The binder covered one helix and the neighbouring strands and loops of its target, an Mth938-like domain-containing protein from Methylophaga. This surface mixed exposed leucines with charged and polar side chains. All structures and binding outcomes described here were computed, not measured.

Target sequence: MKLSLEAVSEFNQIHSYDDNNVVIRPQHQDRLDAIETNFILTADTLIRDWAVSDIQQLSAAQVAELQRLDPEVILFATGSGLTVEHQKIAQLFIPHHIGVEFMDLGPACRTFNLLVTEQRKVLLAVCFQSV

Starting minibinder, 65 residues: MSEKVKKAIEFLAGDITNAKERGFSQRAIDYVIKNFKNYAGFPENFTIEDEKEVIKRAEEIVANQ

Co-folded model of the target and the binder:
Amino acid sequence: MKLSLEAVSEFNQIHSYDDNNVVIRPQHQDRLDAIETNFILTADTLIRDWAVSDIQQLSAAQVAELQRLDPEVILFATGSGLTVEHQKIAQLFIPHHIGVEFMDLGPACRTFNLLVTEQRKVLLAVCFQSV
Amino acid sequence: MSEKVKKAIEFLAGDITNAKERGFSQRAIDYVIKNFKNYAGFPENFTIEDEKEVIKRAEEIVANQ
Repeated sequence: MKLSLEAVSEFNQIHSYDDNNVVIRPQHQDRLDAIETNFILTADTLIRDWAVSDIQQLSAAQVAELQRLDPEVILFATGSGLTVEHQKIAQLFIPHHIGVEFMDLGPACRTFNLLVTEQRKVLLAVCFQSV
Repeated sequence: MSEKVKKAIEFLAGDITNAKERGFSQRAIDYVIKNFKNYAGFPENFTIEDEKEVIKRAEEIVANQ
């Protein structure tokens, strides 16, 4: 068996992305998985088929689901910049000391990898409809 | 220099600058440099020579501010 430093990481990492999918390298594995549905990703958790179609309309239950993953920052991958509706969503996380950022898919994926490399508790939430 | 290489240089220089301004470590910045071709959605025919030129030029831009 030959172990590659690039192919094995302690944490989930994003390998690549396009408009239709995000390809990740799962923690501790030397393989690539393509994700074509809405999802949530942290350094050690992947939730496929995330039931949110519009990040601007998160329910209280959905907010609680994100909070239970204990992130210090949430990156929402949308196709738009900050709006009033996004600011309302961000306010729901302030009492829990969770930072929130909204950005396009590309920047969100790249920022996720930076934060994971720094061993920061980041959560990436992707809704492909927002691309 | 091709248009795709020129855009990649600006893109990578921007990512490195943003990471430095946000206080990310050199380890994280090295990861960005190592993987930039995967992130930007560039076509499979981005050559090794293109990659080297992009990295070199982007680092020159960052160094010169």

Two binder helices and their connecting loop faced the target, mainly along Arg110 to Glu118. Each trial mutated the baseline, meaning the best design so far. Mutated residues always belonged to the binder, and their contact partners to the target.

Trial 1 made A28I in the second helix, where Ala28 nestled against Leu114, Thr117 and Glu118. Taken on its own, the mutation appeared to disfavor predicted binding. The variant could not be placed reliably on the target, perhaps because a branched side chain did not fit where a methyl group had.

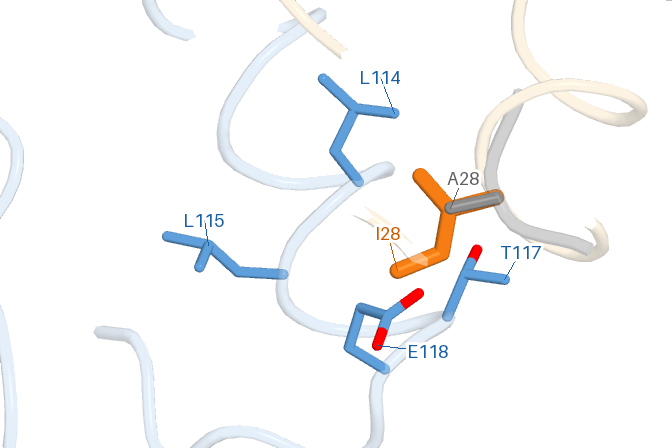
A28I overlaid on the baseline pose near target Leu114, Thr117 and Glu118, with the old side chain gray, the new one orange and target residues blue. Each close-up shows one of several predicted models, with close polar atoms joined by dashes; some don't hold up in repeat predictions, and the text doesn't count them.

Trial 2, A28L/Y39E, changed the same alanine along with Tyr39, which lay against Tyr17 and Arg110. Relative to the baseline, the pair lowered predicted affinity. No dependable binding mode emerged, and either crowding at position 28 or the lost aromatic ring could have been responsible.

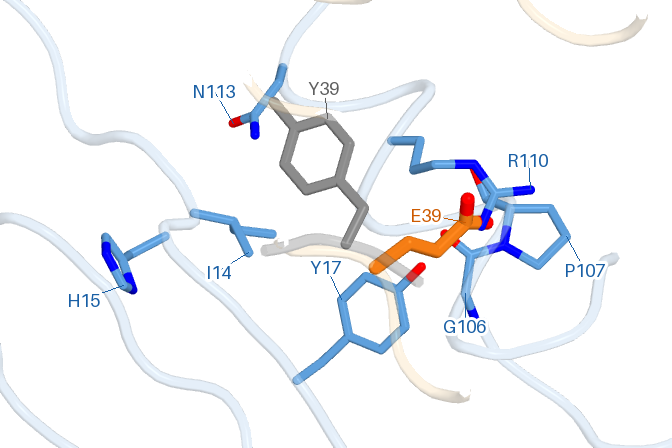
Y39E overlaid on the baseline pose near target His15, Tyr17 and Arg110.

Trial 3, N38E/Y39F, removed that tyrosine's hydroxyl and put an acid in place of Asn38, which touched His15 and Ser16. For binding, the combination was predicted to be detrimental. Its placement was uncertain, leaving the two effects unresolved.

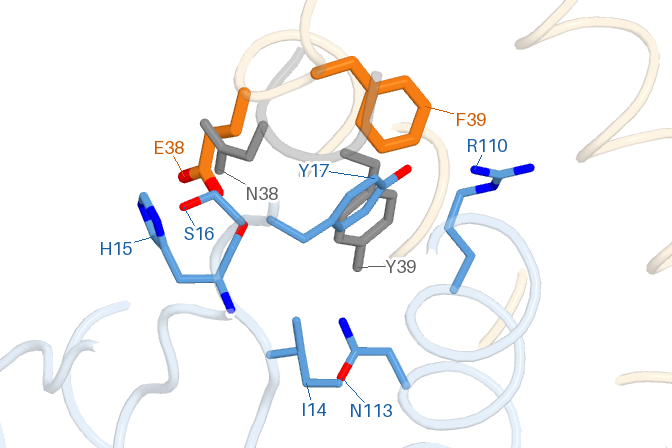
N38E/Y39F overlaid on the baseline pose near target His15, Ser16 and Tyr17.

Trial 4 made F11I in the first helix, where Phe11 rested on Arg110. With F11I, the model suggested, the binder might well bind far more avidly, and this became the baseline. Ile11 still rested on Arg110. Elsewhere, binder Asn18 gained a hydrogen bond to Thr111, Arg27 a salt bridge to Glu118, and Tyr31 a contact with Thr117, while Ser25 lost its hydrogen bonds to Glu118 and Ala28 left Thr117. The smaller hydrophobic side chain may have let the helices settle more favorably.

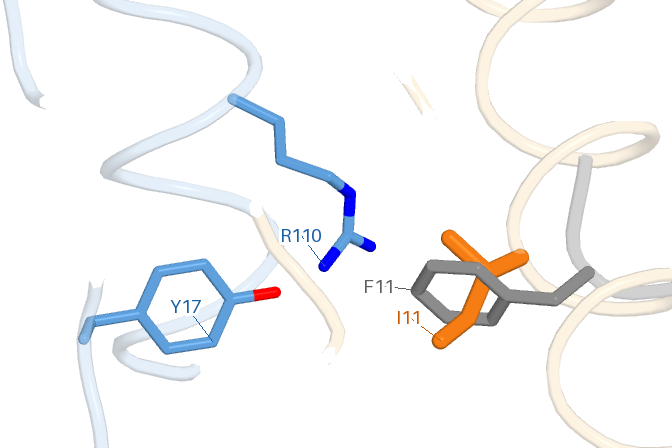
F11I beside target Tyr17 and Arg110.

Trial 5 was F24Y/A28K. Phe24, in the connecting loop, lay against Leu114, Leu115, Glu118 and Arg120, and Ala28 touched Glu118. In silico, the pair was expected to lower affinity greatly. No convincing complex formed. Lysine may have been too bulky, or the added hydroxyl ill suited to the leucines.

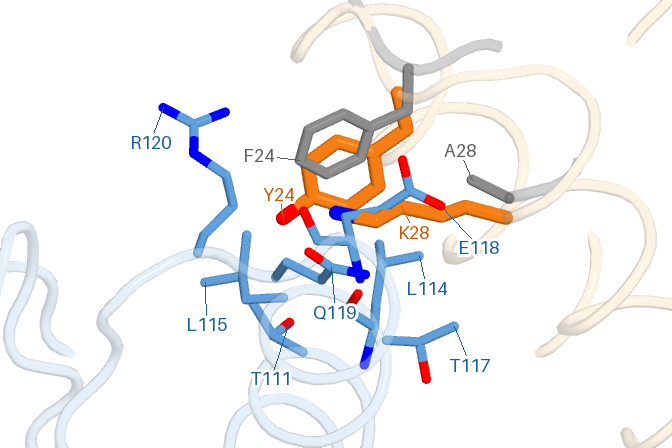
F24Y/A28K overlaid on the baseline pose near target Leu114, Leu115 and Glu118.

Trial 6, N35Q/N38E, altered the second helix, where Asn35 had no lasting partner and Asn38 now only grazed His15 and Ser16. With both introduced, predicted affinity rose, and they joined F11I in the baseline. Gln35 formed a hydrogen bond to Asn113, plausibly because its extra methylene extended the amide's reach. Glu38 found no lasting partner, and binder Tyr39 lost its contacts with Tyr17, Arg110 and Asn113. Neither mutation could be credited alone.

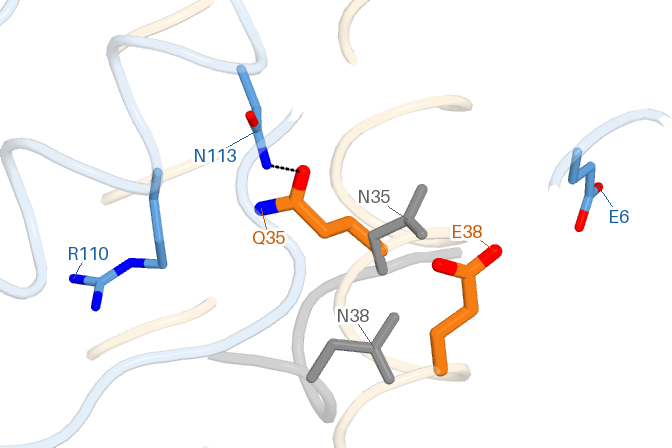
N35Q/N38E near target Glu6, Arg110 and Asn113, with the old binder overlaid on the new pose.

Trial 7, F24W, enlarged the loop's ring over Leu114 and Leu115. By itself, this appeared to disfavor predicted binding strongly. The binder no longer had a well-defined position, suggesting that the site needed a particular size and shape as well as a hydrophobic ring.

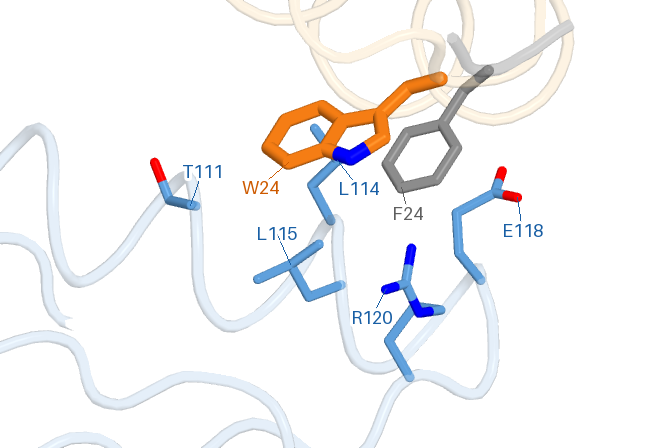
F24W beside target Leu114, Leu115, Glu118 and Arg120.

Trial 8, Y31F/Q35N, changed Tyr31, which lay across Asn113, Leu114 and Thr117, and shortened the glutamine bonded to Asn113. Against the baseline, the pair sharply lowered computed affinity. There was no trustworthy geometry to inspect, although reduced reach at position 35 was one possible cause.

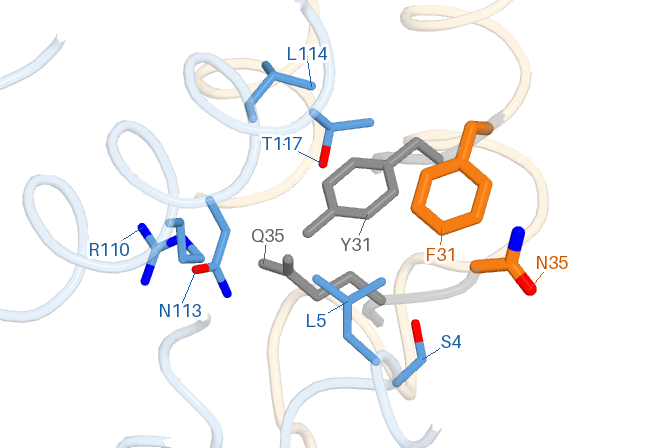
Y31F/Q35N beside target Asn113, Leu114 and Thr117.

Trial 9 combined D15E/F24H/F42Y. Binder Asp15 formed a salt bridge with Arg110, Phe24 covered the leucines, and the loop residue Phe42 made no persistent contact. For modelled binding, the set was highly detrimental. The complex was poorly defined. A polar histidine on the leucines, or a longer acid misaligning the salt bridge, might have contributed.

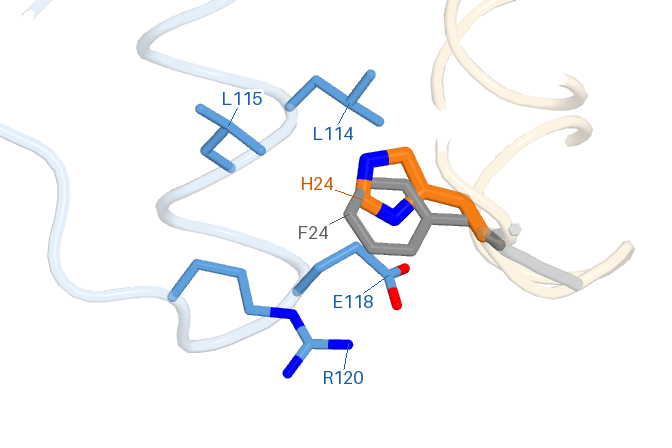
F24H overlaid on the baseline pose near target Leu114 and Leu115.

Trial 10, V32W/Q35S, replaced a valine that brushed Leu114 and the glutamine that reached Asn113. With these mutations, the binder was predicted to bind far less avidly. It found no clear seat on the target. Tryptophan may have wedged the helices away, and serine was probably too short to stand in for glutamine.

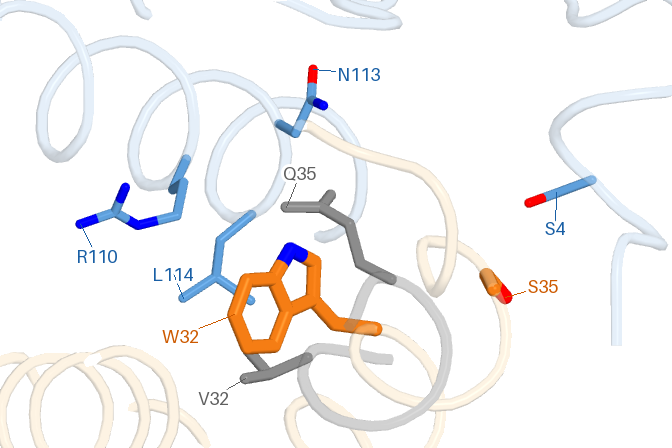
V32W/Q35S beside target Arg110, Asn113 and Leu114.

Trial 11, Q35N/Y39F, shortened the same glutamine and took the hydroxyl from Tyr39, by then resting on target His15. In silico, the pair was expected to reduce affinity substantially, and no reliable arrangement resulted. Q35N was shared with trial 8, which cast suspicion on it without isolating it.

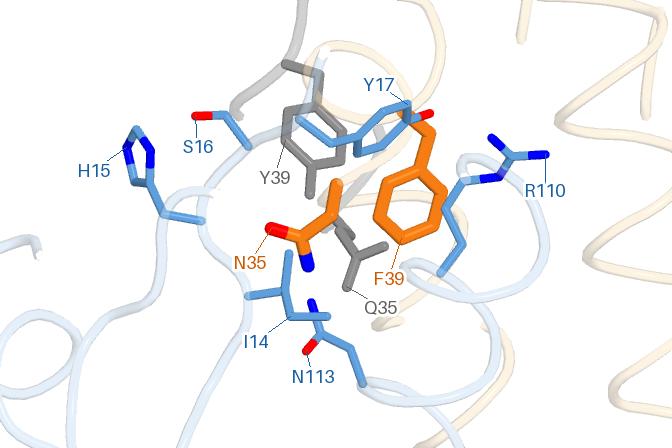
Q35N/Y39F overlaid on the baseline pose near target His15 and Asn113.

Trial 12, D15S/F24Y, removed the acid paired with Arg110 and added a hydroxyl to the ring on the leucines. Once these were introduced, predicted affinity fell steeply. The binder's position was again unresolved. Both the lost charge pair and the cost of burying a hydroxyl were plausible causes.

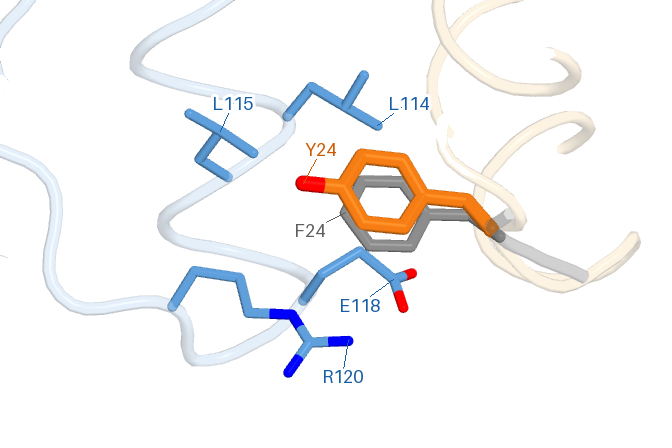
F24Y overlaid on the baseline pose near target Leu114, Leu115 and Arg120.

Trial 13, F24M/K34E/Q35N, changed the ring on the leucines, a lysine with no lasting partner, and the glutamine bonded to Asn113. Taken together, they appeared to disfavor predicted binding heavily. The binder shifted, with Met24 keeping Leu114, Leu115 and Glu118 but losing Arg120, and neither Glu34 nor Asn35 holding a partner. Binder Tyr31 left Asn113 and Thr117, while Tyr39 regained Arg110. Flexible methionine may have been a poor substitute for a flat ring, though the loosened hold around Asn113 could also have mattered.

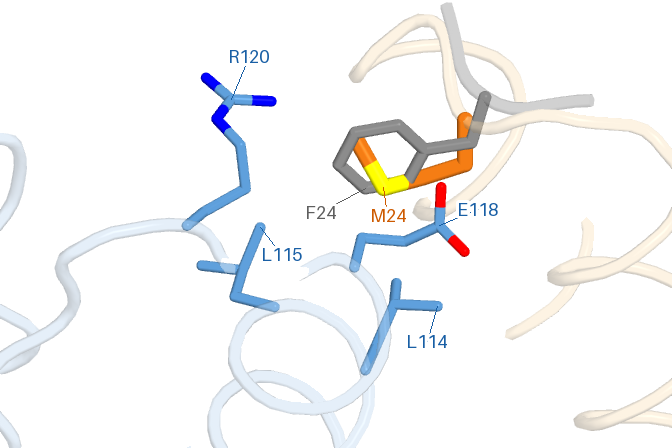
F24M beside target Leu114, Leu115, Glu118 and Arg120.

Trial 14, I11E/F24D/Y31M, replaced the isoleucine on Arg110, the phenylalanine on the leucines and the tyrosine across Asn113, Leu114 and Thr117. Compared with the baseline, this greatly lowered predicted affinity. In a shifted pose, Glu11 formed a salt bridge with Arg110 and Asp24 with Arg120, while Met31 only skimmed the target helix. Binder Val32 settled on Leu114 and Phe36 on Arg110, but Asn18 lost its bond to Thr111. The new charge pairs apparently could not repay the lost aromatic packing.

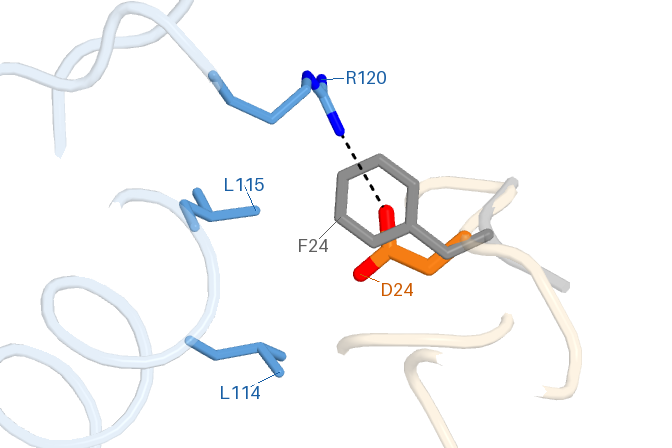
F24D near target Leu114, Leu115 and Arg120, with the old binder overlaid on the new pose.

Trial 15, Y31F/V32A/E38N, trimmed that same tyrosine and the valine brushing Leu114, and returned the unengaged Glu38 to asparagine. For predicted binding, the set was beneficial, and it was carried forward. The binder shifted, leaving Phe31 on Asn113, Ala32 grazing Leu114 and Asn38 on His15. Binder Asn18 gained Leu114, Ser25 recovered its hydrogen bonds to Glu118, and Phe24 lost Arg120. Smaller side chains may have allowed a better seating, but no single mutation was isolated.

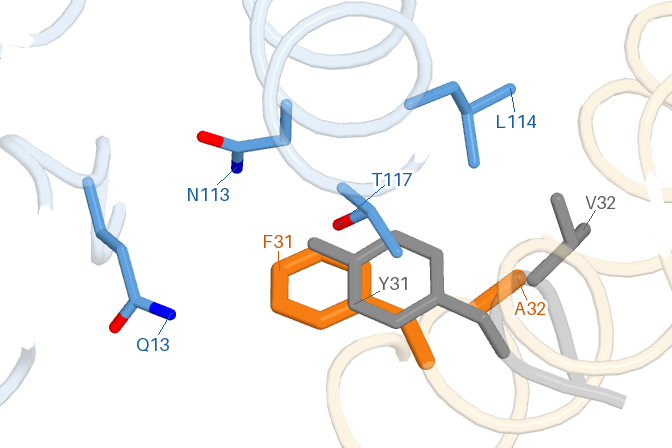
Y31F/V32A beside target Gln13, Asn113, Leu114 and Thr117.

Trial 16 was Q35H/N38E. Gln35 now formed a hydrogen bond to the backbone of target His15, the residue that Asn38 also touched. With both mutations, the binder was expected to bind about as before, so the baseline stayed. His35 only grazed Gln13, Glu38 stayed against His15, and binder Phe31 gained Gln13. The glutamine's hydrogen bond thus seemed dispensable here, perhaps offset by the new packing.

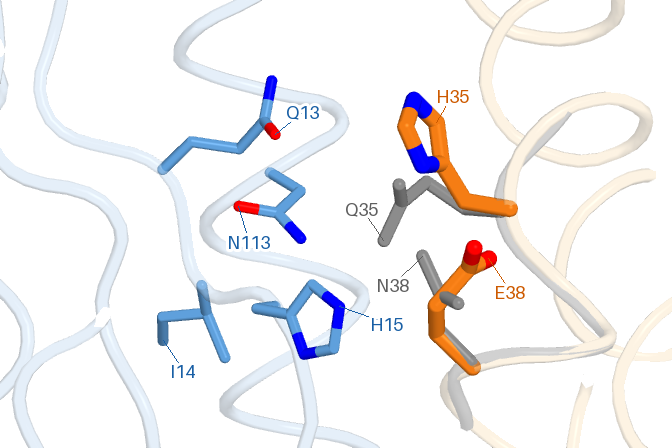
Q35H/N38E beside target Gln13, His15 and Asn113.

The best design came from trial 15. It carried F11I/Y31F/V32A/N35Q and was predicted to bind far better than the start, with a confidently modelled interface.

Final sequence: MSEKVKKAIEILAGDITNAKERGFSQRAIDFAIKQFKNYAGFPENFTIEDEKEVIKRAEEIVANQ

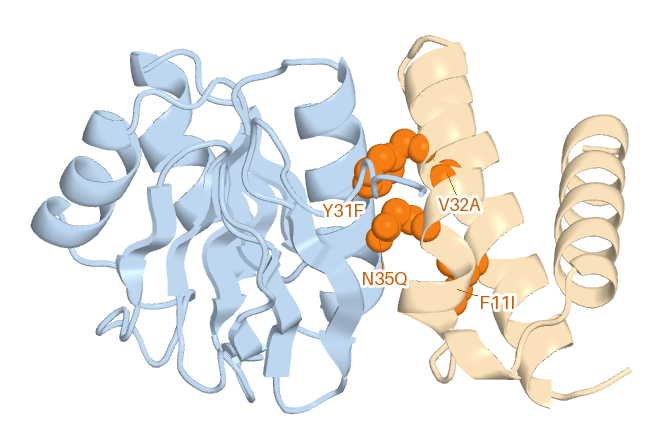
The whole final complex, with the target pale blue, the binder pale orange and side chains that differ from the start as orange spheres.

Overall, the predictions favored a binder with phenylalanine at position 24, covering target Leu114 and Leu115. At target Arg110 they favored isoleucine over phenylalanine at binder position 11, alongside the acid of Asp15 and the ring of Tyr39. Along the second helix they favored alanine at 28 and, as a group, Phe31, Ala32 and Asn38. Position 35 seemed to suit glutamine or histidine better than smaller polar residues, though it was never changed alone. Polar contacts bordered this core, from binder Asn18 to Thr111, Arg22 to Glu101 and Ser25 to Glu118, but none was tested directly.

The predictions argued most directly against tryptophan at 24 and isoleucine at 28. Combined mutations also cautioned against other replacements for Phe24, bulk at 28 or 32, changes to Asp15 or Tyr39, and trading hydrophobic packing for salt bridges.